Antibody side chains against a ribonuclease P protein

How does an antibody grip a surface where positive charges lie among hydrophobic side chains? That is the problem at this site on the ribonuclease P protein component of Candidatus Amesbacteria, where lysine, arginine and histidine mingle with isoleucine, leucine and proline. All structures and binding effects here are model predictions, and experiments might show otherwise.

Target: MLPRPRRLSRKDFLAAKSHGKSTRTPHFSLLTCSNNLSFSRFSIITSTKLHKSAVVRNRLRRQIYDQLSTISHQPSADIIIIPHHSMLNLPRAEIGPLLNQALSKITPGIS

Starting antibody Fv: VH: QVQLQQSGDDLVKPGASVKLSCKASGYTFTSYLMDWIKQRPGQGLEWIGRIYPKTGSAYYNEIFKGKATLTVDISSSTAYIQLSSLSSEDSAVYFCARDFPGLSGLDYWGQGTSVTVSS VL: DIQMTQSPASLSASVGETVTITCRTSGDLVLEAAWYQQKQGKSPQLLVYNTKNLADGVPSRFSGSGSVTQYTLKISSLQPEDFGNYYCQHVYYEDLTFGGGTKVEIK

The predicted pose of the binder on its target:
Amino acid sequence: MLPRPRRLSRKDFLAAKSHGKSTRTPHFSLLTCSNNLSFSRFSIITSTKLHKSAVVRNRLRRQIYDQLSTISHQPSADIIIIPHHSMLNLPRAEIGPLLNQALSKITPGIS
Amino acid sequence: QVQLQQSGDDLVKPGASVKLSCKASGYTFTSYLMDWIKQRPGQGLEWIGRIYPKTGSAYYNEIFKGKATLTVDISSSTAYIQLSSLSSEDSAVYFCARDFPGLSGLDYWGQGTSVTVSS
Amino acid sequence: DIQMTQSPASLSASVGETVTITCRTSGDLVLEAAWYQQKQGKSPQLLVYNTKNLADGVPSRFSGSGSVTQYTLKISSLQPEDFGNYYCQHVYYEDLTFGGGTKVEIK
């Protein structure tokens, strides 16, 4: 489970939501903003558009946070993860590698 | 070299179903998503949905749920859209378009298939 | 629901003029935009992706810009082949949404 200091505050979430650069993958999108930290902070947007059951949405959020806690190389960025519908059906073993692949492509302070 | 070749135009009766095809060539079919777009005569573009050929997973614009069904045949590199319970509102040109996940846009489009629902 | 307004709906301009087409959204999410040109009876053709990147073969007189809720396509020094319809498109969550279109007439 990703520890709370590695999660976005409401202020930083609103900034990343409004001004982040978006990147799409088949199973999720990322919004990224550079930060002045030596590590990444994360948040996850889910809504009834993804799934009407809050239990289902919260299970996915926990799975994503668990996988993020195991990824050793992370960019210095504030990152919002927006799961796509297809992510609900992914095996847990595929979530981590897909997140790691997407995160490795983020270079926020390097053009 | 990337080419999306769509099936020929159709004239169909109200209440019937039609299945349109989009054959892809010049790229690895399972490496990209395929989107479908509707354009009524003299009107703008409406996104219907997309399918990921690698998994067969489709995702729809809410207004097309129950109207459109997206499928693929990987062995022939062909995507399909089936339109059900046809009415005059379904008379349109239907495009397939290639969707690369790293881009915000659809980089290659088929020529379109015109569906006409007869009165 | 996300609302998306493309303006103007139509415009007329002379060859050599610069025109601007704008796409506004009601969403508070930062969305990458794409722009398309469609000639009568033809398929749309991608002009700009990821808000500002020109697709292959697109002349440098086209440029895209914007962020947050407003995105812009600029056509500098209009040429006769630039007349046609233009559409913006953005991504909201995983949905694609097209603008209503802009008809550009030369003369």

Binder residues are marked HC (heavy chain) or LC (light chain) and numbered sequentially along each chain; unmarked residues belong to the target. Each mutant is made from, and compared with, the best design so far, called the incumbent.

LC V30, in CDR-L1, has no steady target contact. Does LC V30A strengthen, weaken or preserve binding? It strengthens it, by this estimate, and the mutant becomes the incumbent. The alanine forms a backbone-to-backbone hydrogen bond with K17 and rests against S18 and H19, while LC D28 gains packing against K17. A smaller side chain probably lets the loop settle closer.

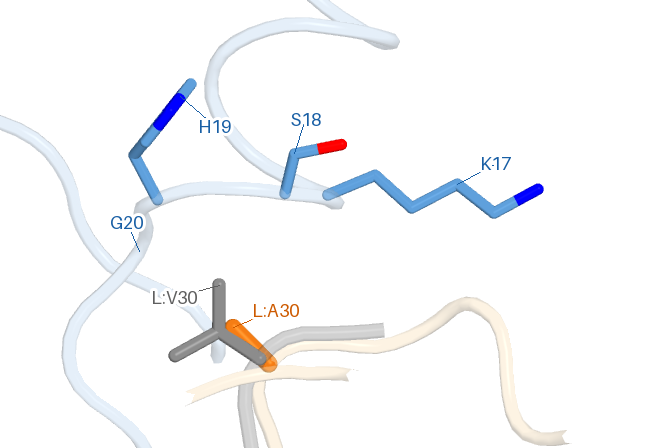
LC V30A beside K17, S18 and H19, with the old side chain gray, the new one orange and the target blue. Throughout, dashed lines are the polar contacts of just the one model drawn; the description keeps to bonds found in a majority of the models.

LC Y93, in CDR-L3, lies against I45, K49 and I82. How does predicted affinity change with LC Y93F? It holds about steady, and the incumbent stays. Phenylalanine keeps both isoleucines but loses K49, and HC L33 loses touch with P26. The ring seems to matter more than its hydroxyl.

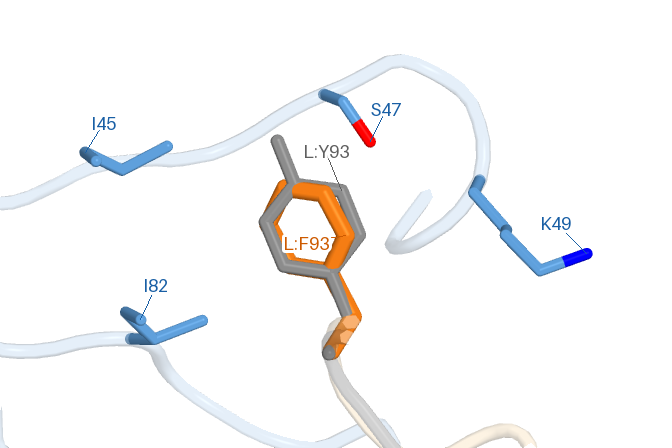
LC Y93F with I45, K49 and I82.

LC D28 packs against K17 and forms a salt bridge with it. Does LC D28P push predicted affinity up or down? Far down. Proline only grazes K17 and cannot pair with its charge. It also constrains the backbone, which may add to the cost.

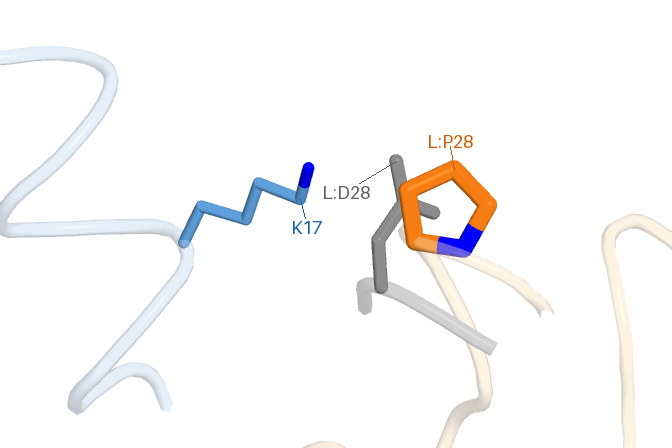
LC D28P beside K17.

HC L103, in CDR-H3, hydrogen-bonds to R24 through its backbone, while LC V91 has no steady contact in the incumbent. What is the outcome of HC L103Y together with LC V91F? Improved binding is predicted, and both replacements carry forward. The tyrosine keeps the backbone bond, and the phenylalanine packs against R24. Aromatic rings suit arginine's flat, charged end, though this mutant cannot separate the two replacements.

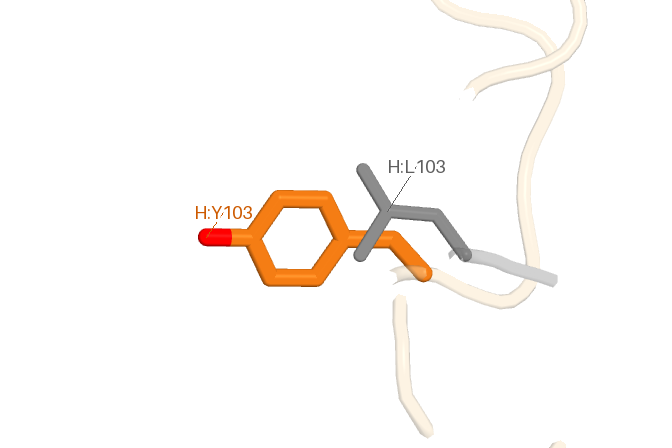
HC L103Y, with no target residue near enough to draw.

Suppose LC Y93F were introduced into this new incumbent, where the tyrosine touches I45 and I82. What would happen? Probably little change in predicted binding, so tyrosine stays. Phenylalanine holds both isoleucines and adds S47, again suggesting that the hydroxyl is dispensable.

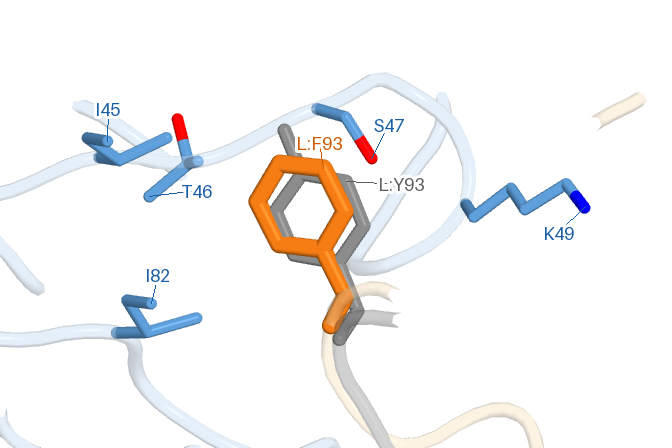
LC Y93F with I45, S47 and I82.

HC S57, in CDR-H2, only brushes S86. Would HC S57R strengthen, weaken or preserve binding? Weaken it, by this estimate. Arginine reaches N89, but HC Y52 loses its contact with H27. The long, positive side chain may disturb its neighbour and be unwelcome near a basic target.

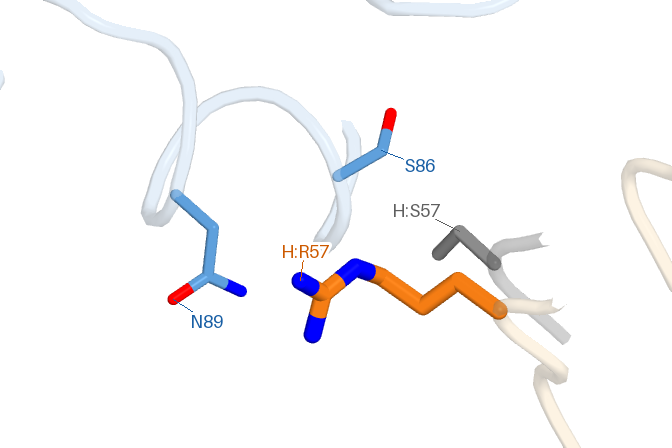
HC S57R near S86 and N89.

LC E94 sits against H84 and H85 and hydrogen-bonds to the H85 backbone. What change in predicted affinity follows LC E94H? It falls sharply. The mutant cannot be docked with confidence, so its contacts are unknown. A carboxylate plausibly suits that backbone and the nearby histidines better than another histidine does.

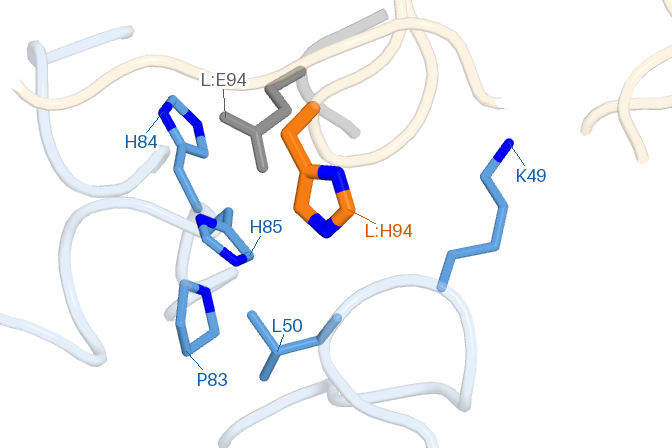
LC E94H near K49, H84 and H85.

LC Y93 still rests on I45 and I82. Does LC Y93W move predicted affinity up or down? Down. Tryptophan keeps both contacts and adds T46 and S47, so lost packing does not explain the result. Since tyrosine and phenylalanine fare alike, the double ring may simply be too bulky.

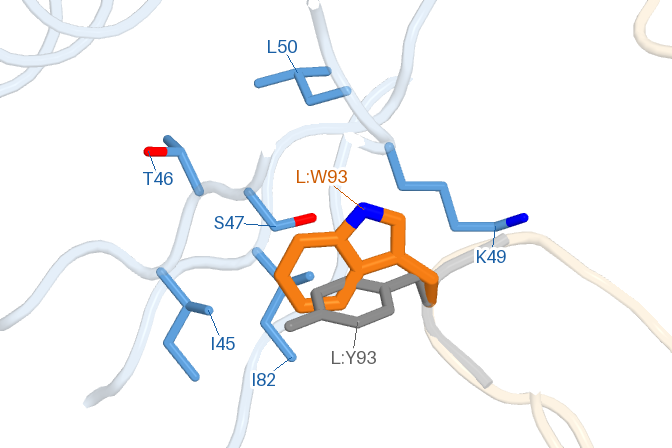
LC Y93W among I45, T46, S47 and I82.

HC L33 touches P26, and HC R50 sits close to the like charge of R24. How does binding fare with HC L33F plus HC R50K? It is predicted to be impaired. Phenylalanine still touches P26, and lysine still puts a positive charge near R24. These contacts neither explain the loss nor single out a replacement.

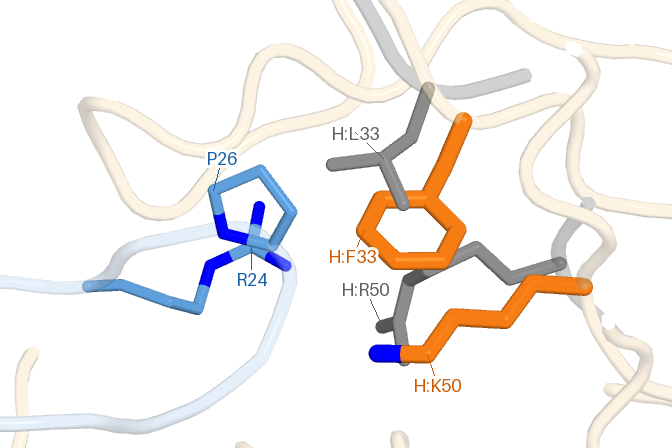
HC L33F and HC R50K with R24 and P26.

LC A30 has its backbone bond to K17 and touches S18, while LC F91 lies against R24. What if LC A30Y and LC F91E were introduced together? Predicted binding would weaken greatly. No reliable pose emerges, even though glutamate could in principle pair with R24. Tyrosine may crowd CDR-L1, the lost ring may matter, or both.

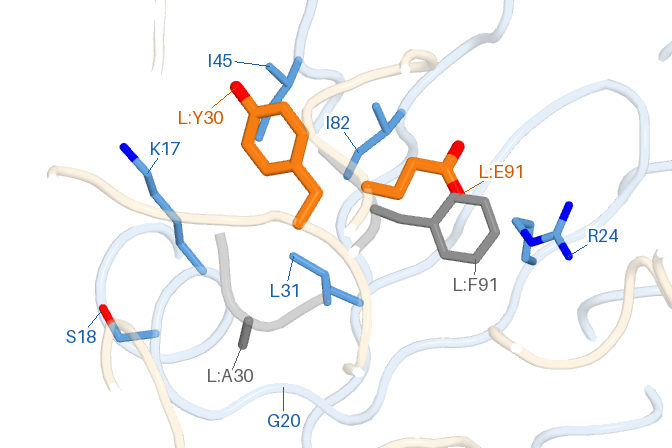
LC A30Y and LC F91E laid onto the incumbent's pose, with K17, S18 and R24.

LC D95 forms a salt bridge with K49. Does LC D95S strengthen, weaken or preserve binding? By this estimate, it weakens it. Serine, short and uncharged, makes no lasting target contact, so the missing charge pair is the likely cause.

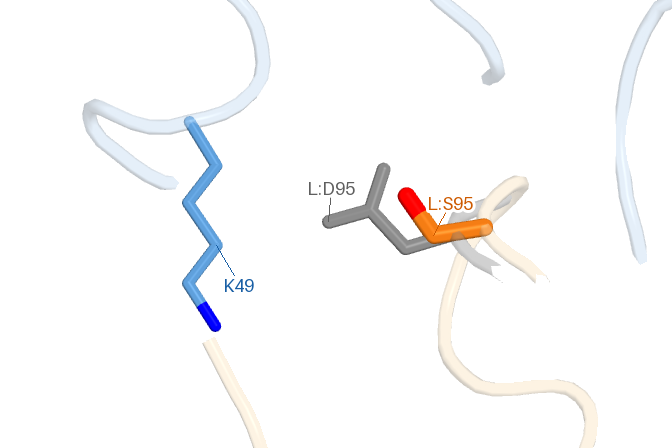
LC D95S near K49.

HC G105, in CDR-H3, has no steady contact with the target. How does predicted affinity respond to HC G105A? It rises markedly, and this mutant becomes the incumbent. Alanine only grazes R24, while HC P101 gains packing against R24 and HC Y103 loses its backbone bond to it. These shifts hardly explain so large a gain; perhaps alanine, less flexible than glycine, steadies the loop in a useful shape.

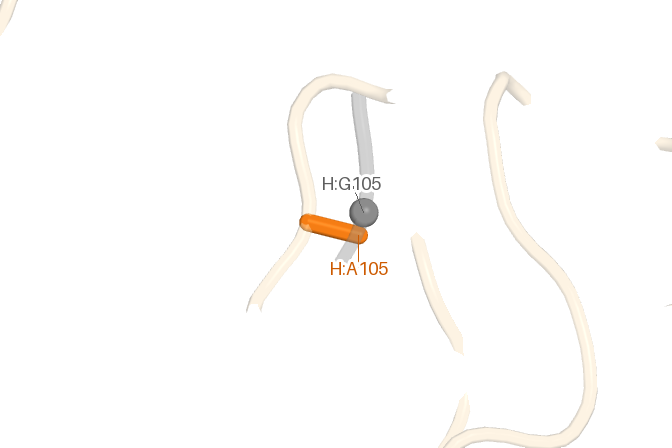
HC G105A, with no target residue near enough to draw.

HC Y52 lies against P26 and H27. Does HC Y52V send predicted affinity up or down? Neither direction, it seems, and the incumbent stays. Valine makes only glancing contact with P26, H27 and S86, while HC S57 now packs against S86. Either the ring contributes little or the new contact compensates.

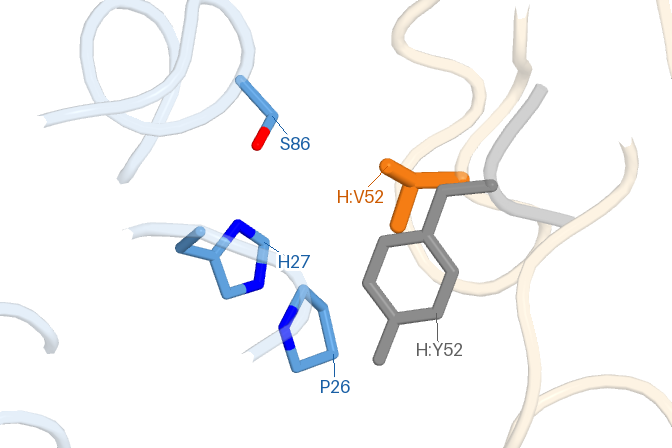
HC Y52V with P26, H27 and S86.

LC L29 nestles against the target's K17, L31 and I45, and LC E94 holds H84 and H85. What comes of LC L29I with LC E94Q? Severely impaired binding, in the prediction. The model finds no trustworthy pose. Both replacements look mild, yet one moves a branch point and the other removes a charge, and either could be responsible.

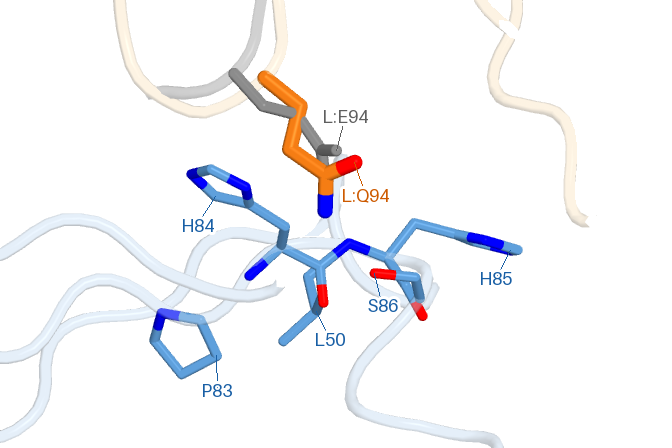
LC E94Q laid onto the incumbent's pose, near P83, H84 and H85.

Suppose the same two residues, with the same contacts, were changed by LC L29F and LC E94F. What would happen? Binding would be expected to weaken greatly. LC F29 keeps K17 and I45 but loses the target's L31. LC F94 touches K49, L50 and H84, without the H85 hydrogen bond, and LC A30 loses S18. Every replacement of LC E94 removes its charge and accompanies a large loss, though only the histidine is tested alone.

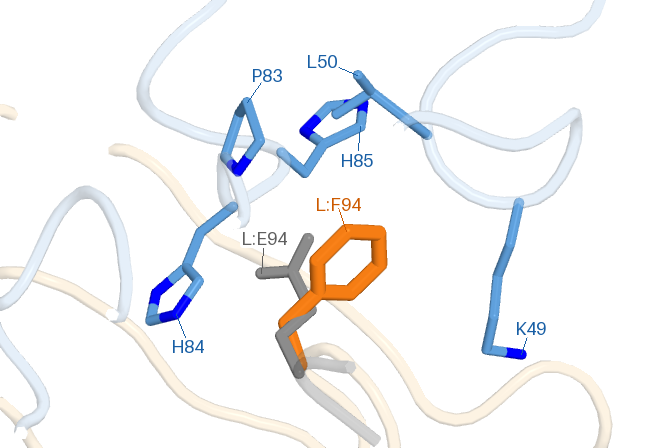
LC E94F with K49, L50, H84 and H85.

LC F91 packs against R24. Does restoring valine with LC F91V strengthen, weaken or preserve binding? It weakens it greatly, by this estimate. Valine makes no steady contact, and LC E32 loses its packing against S22. This isolates the phenylalanine's value in the incumbent, probably that of a ring large enough to reach R24; HC L103Y remains untested alone.

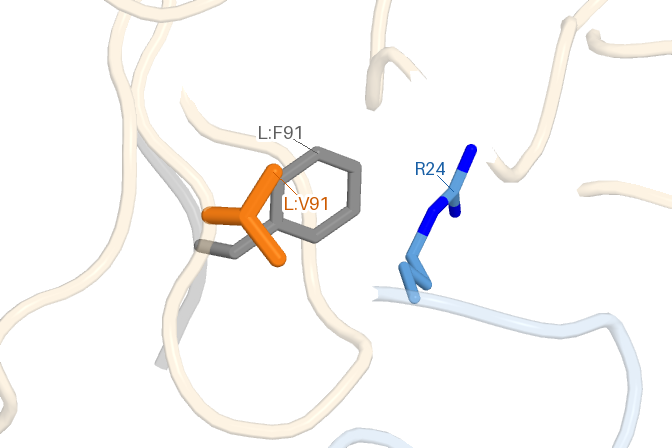
LC F91V beside R24.

The best design overall carries HC L103Y, HC G105A, LC V30A and LC V91F. It is predicted to bind far better than the starting antibody, with a confidently modelled interface.

Final design: VH: QVQLQQSGDDLVKPGASVKLSCKASGYTFTSYLMDWIKQRPGQGLEWIGRIYPKTGSAYYNEIFKGKATLTVDISSSTAYIQLSSLSSEDSAVYFCARDFPGYSALDYWGQGTSVTVSS VL: DIQMTQSPASLSASVGETVTITCRTSGDLALEAAWYQQKQGKSPQLLVYNTKNLADGVPSRFSGSGSVTQYTLKISSLQPEDFGNYYCQHFYYEDLTFGGGTKVEIK

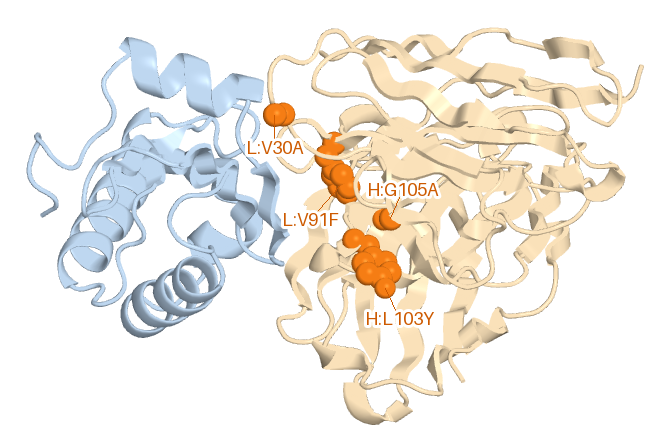
The final complex, with the target pale blue, the binder pale orange and the changed side chains as orange spheres.

What does this target want from a binder? The predictions favor acidic side chains at LC D28 for K17, LC D95 for K49, and LC E94 for the H85 backbone. At R24 they favor the ring of LC F91, alongside the untested salt bridge from HC D99. They favor a single aromatic ring at LC 93 against I45 and I82, and alanine at LC 30 and HC 105, probably for close approach and loop shape. Leucine is the cautious choice at LC 29, changed only together with LC E94, while HC 52 tolerates valine.

The predictions argue against removing the light chain's tested acidic groups, shrinking LC F91, enlarging LC 93 to tryptophan, placing arginine at HC 57, or combining HC L33F with HC R50K. Touching more of this target does not by itself improve predicted binding.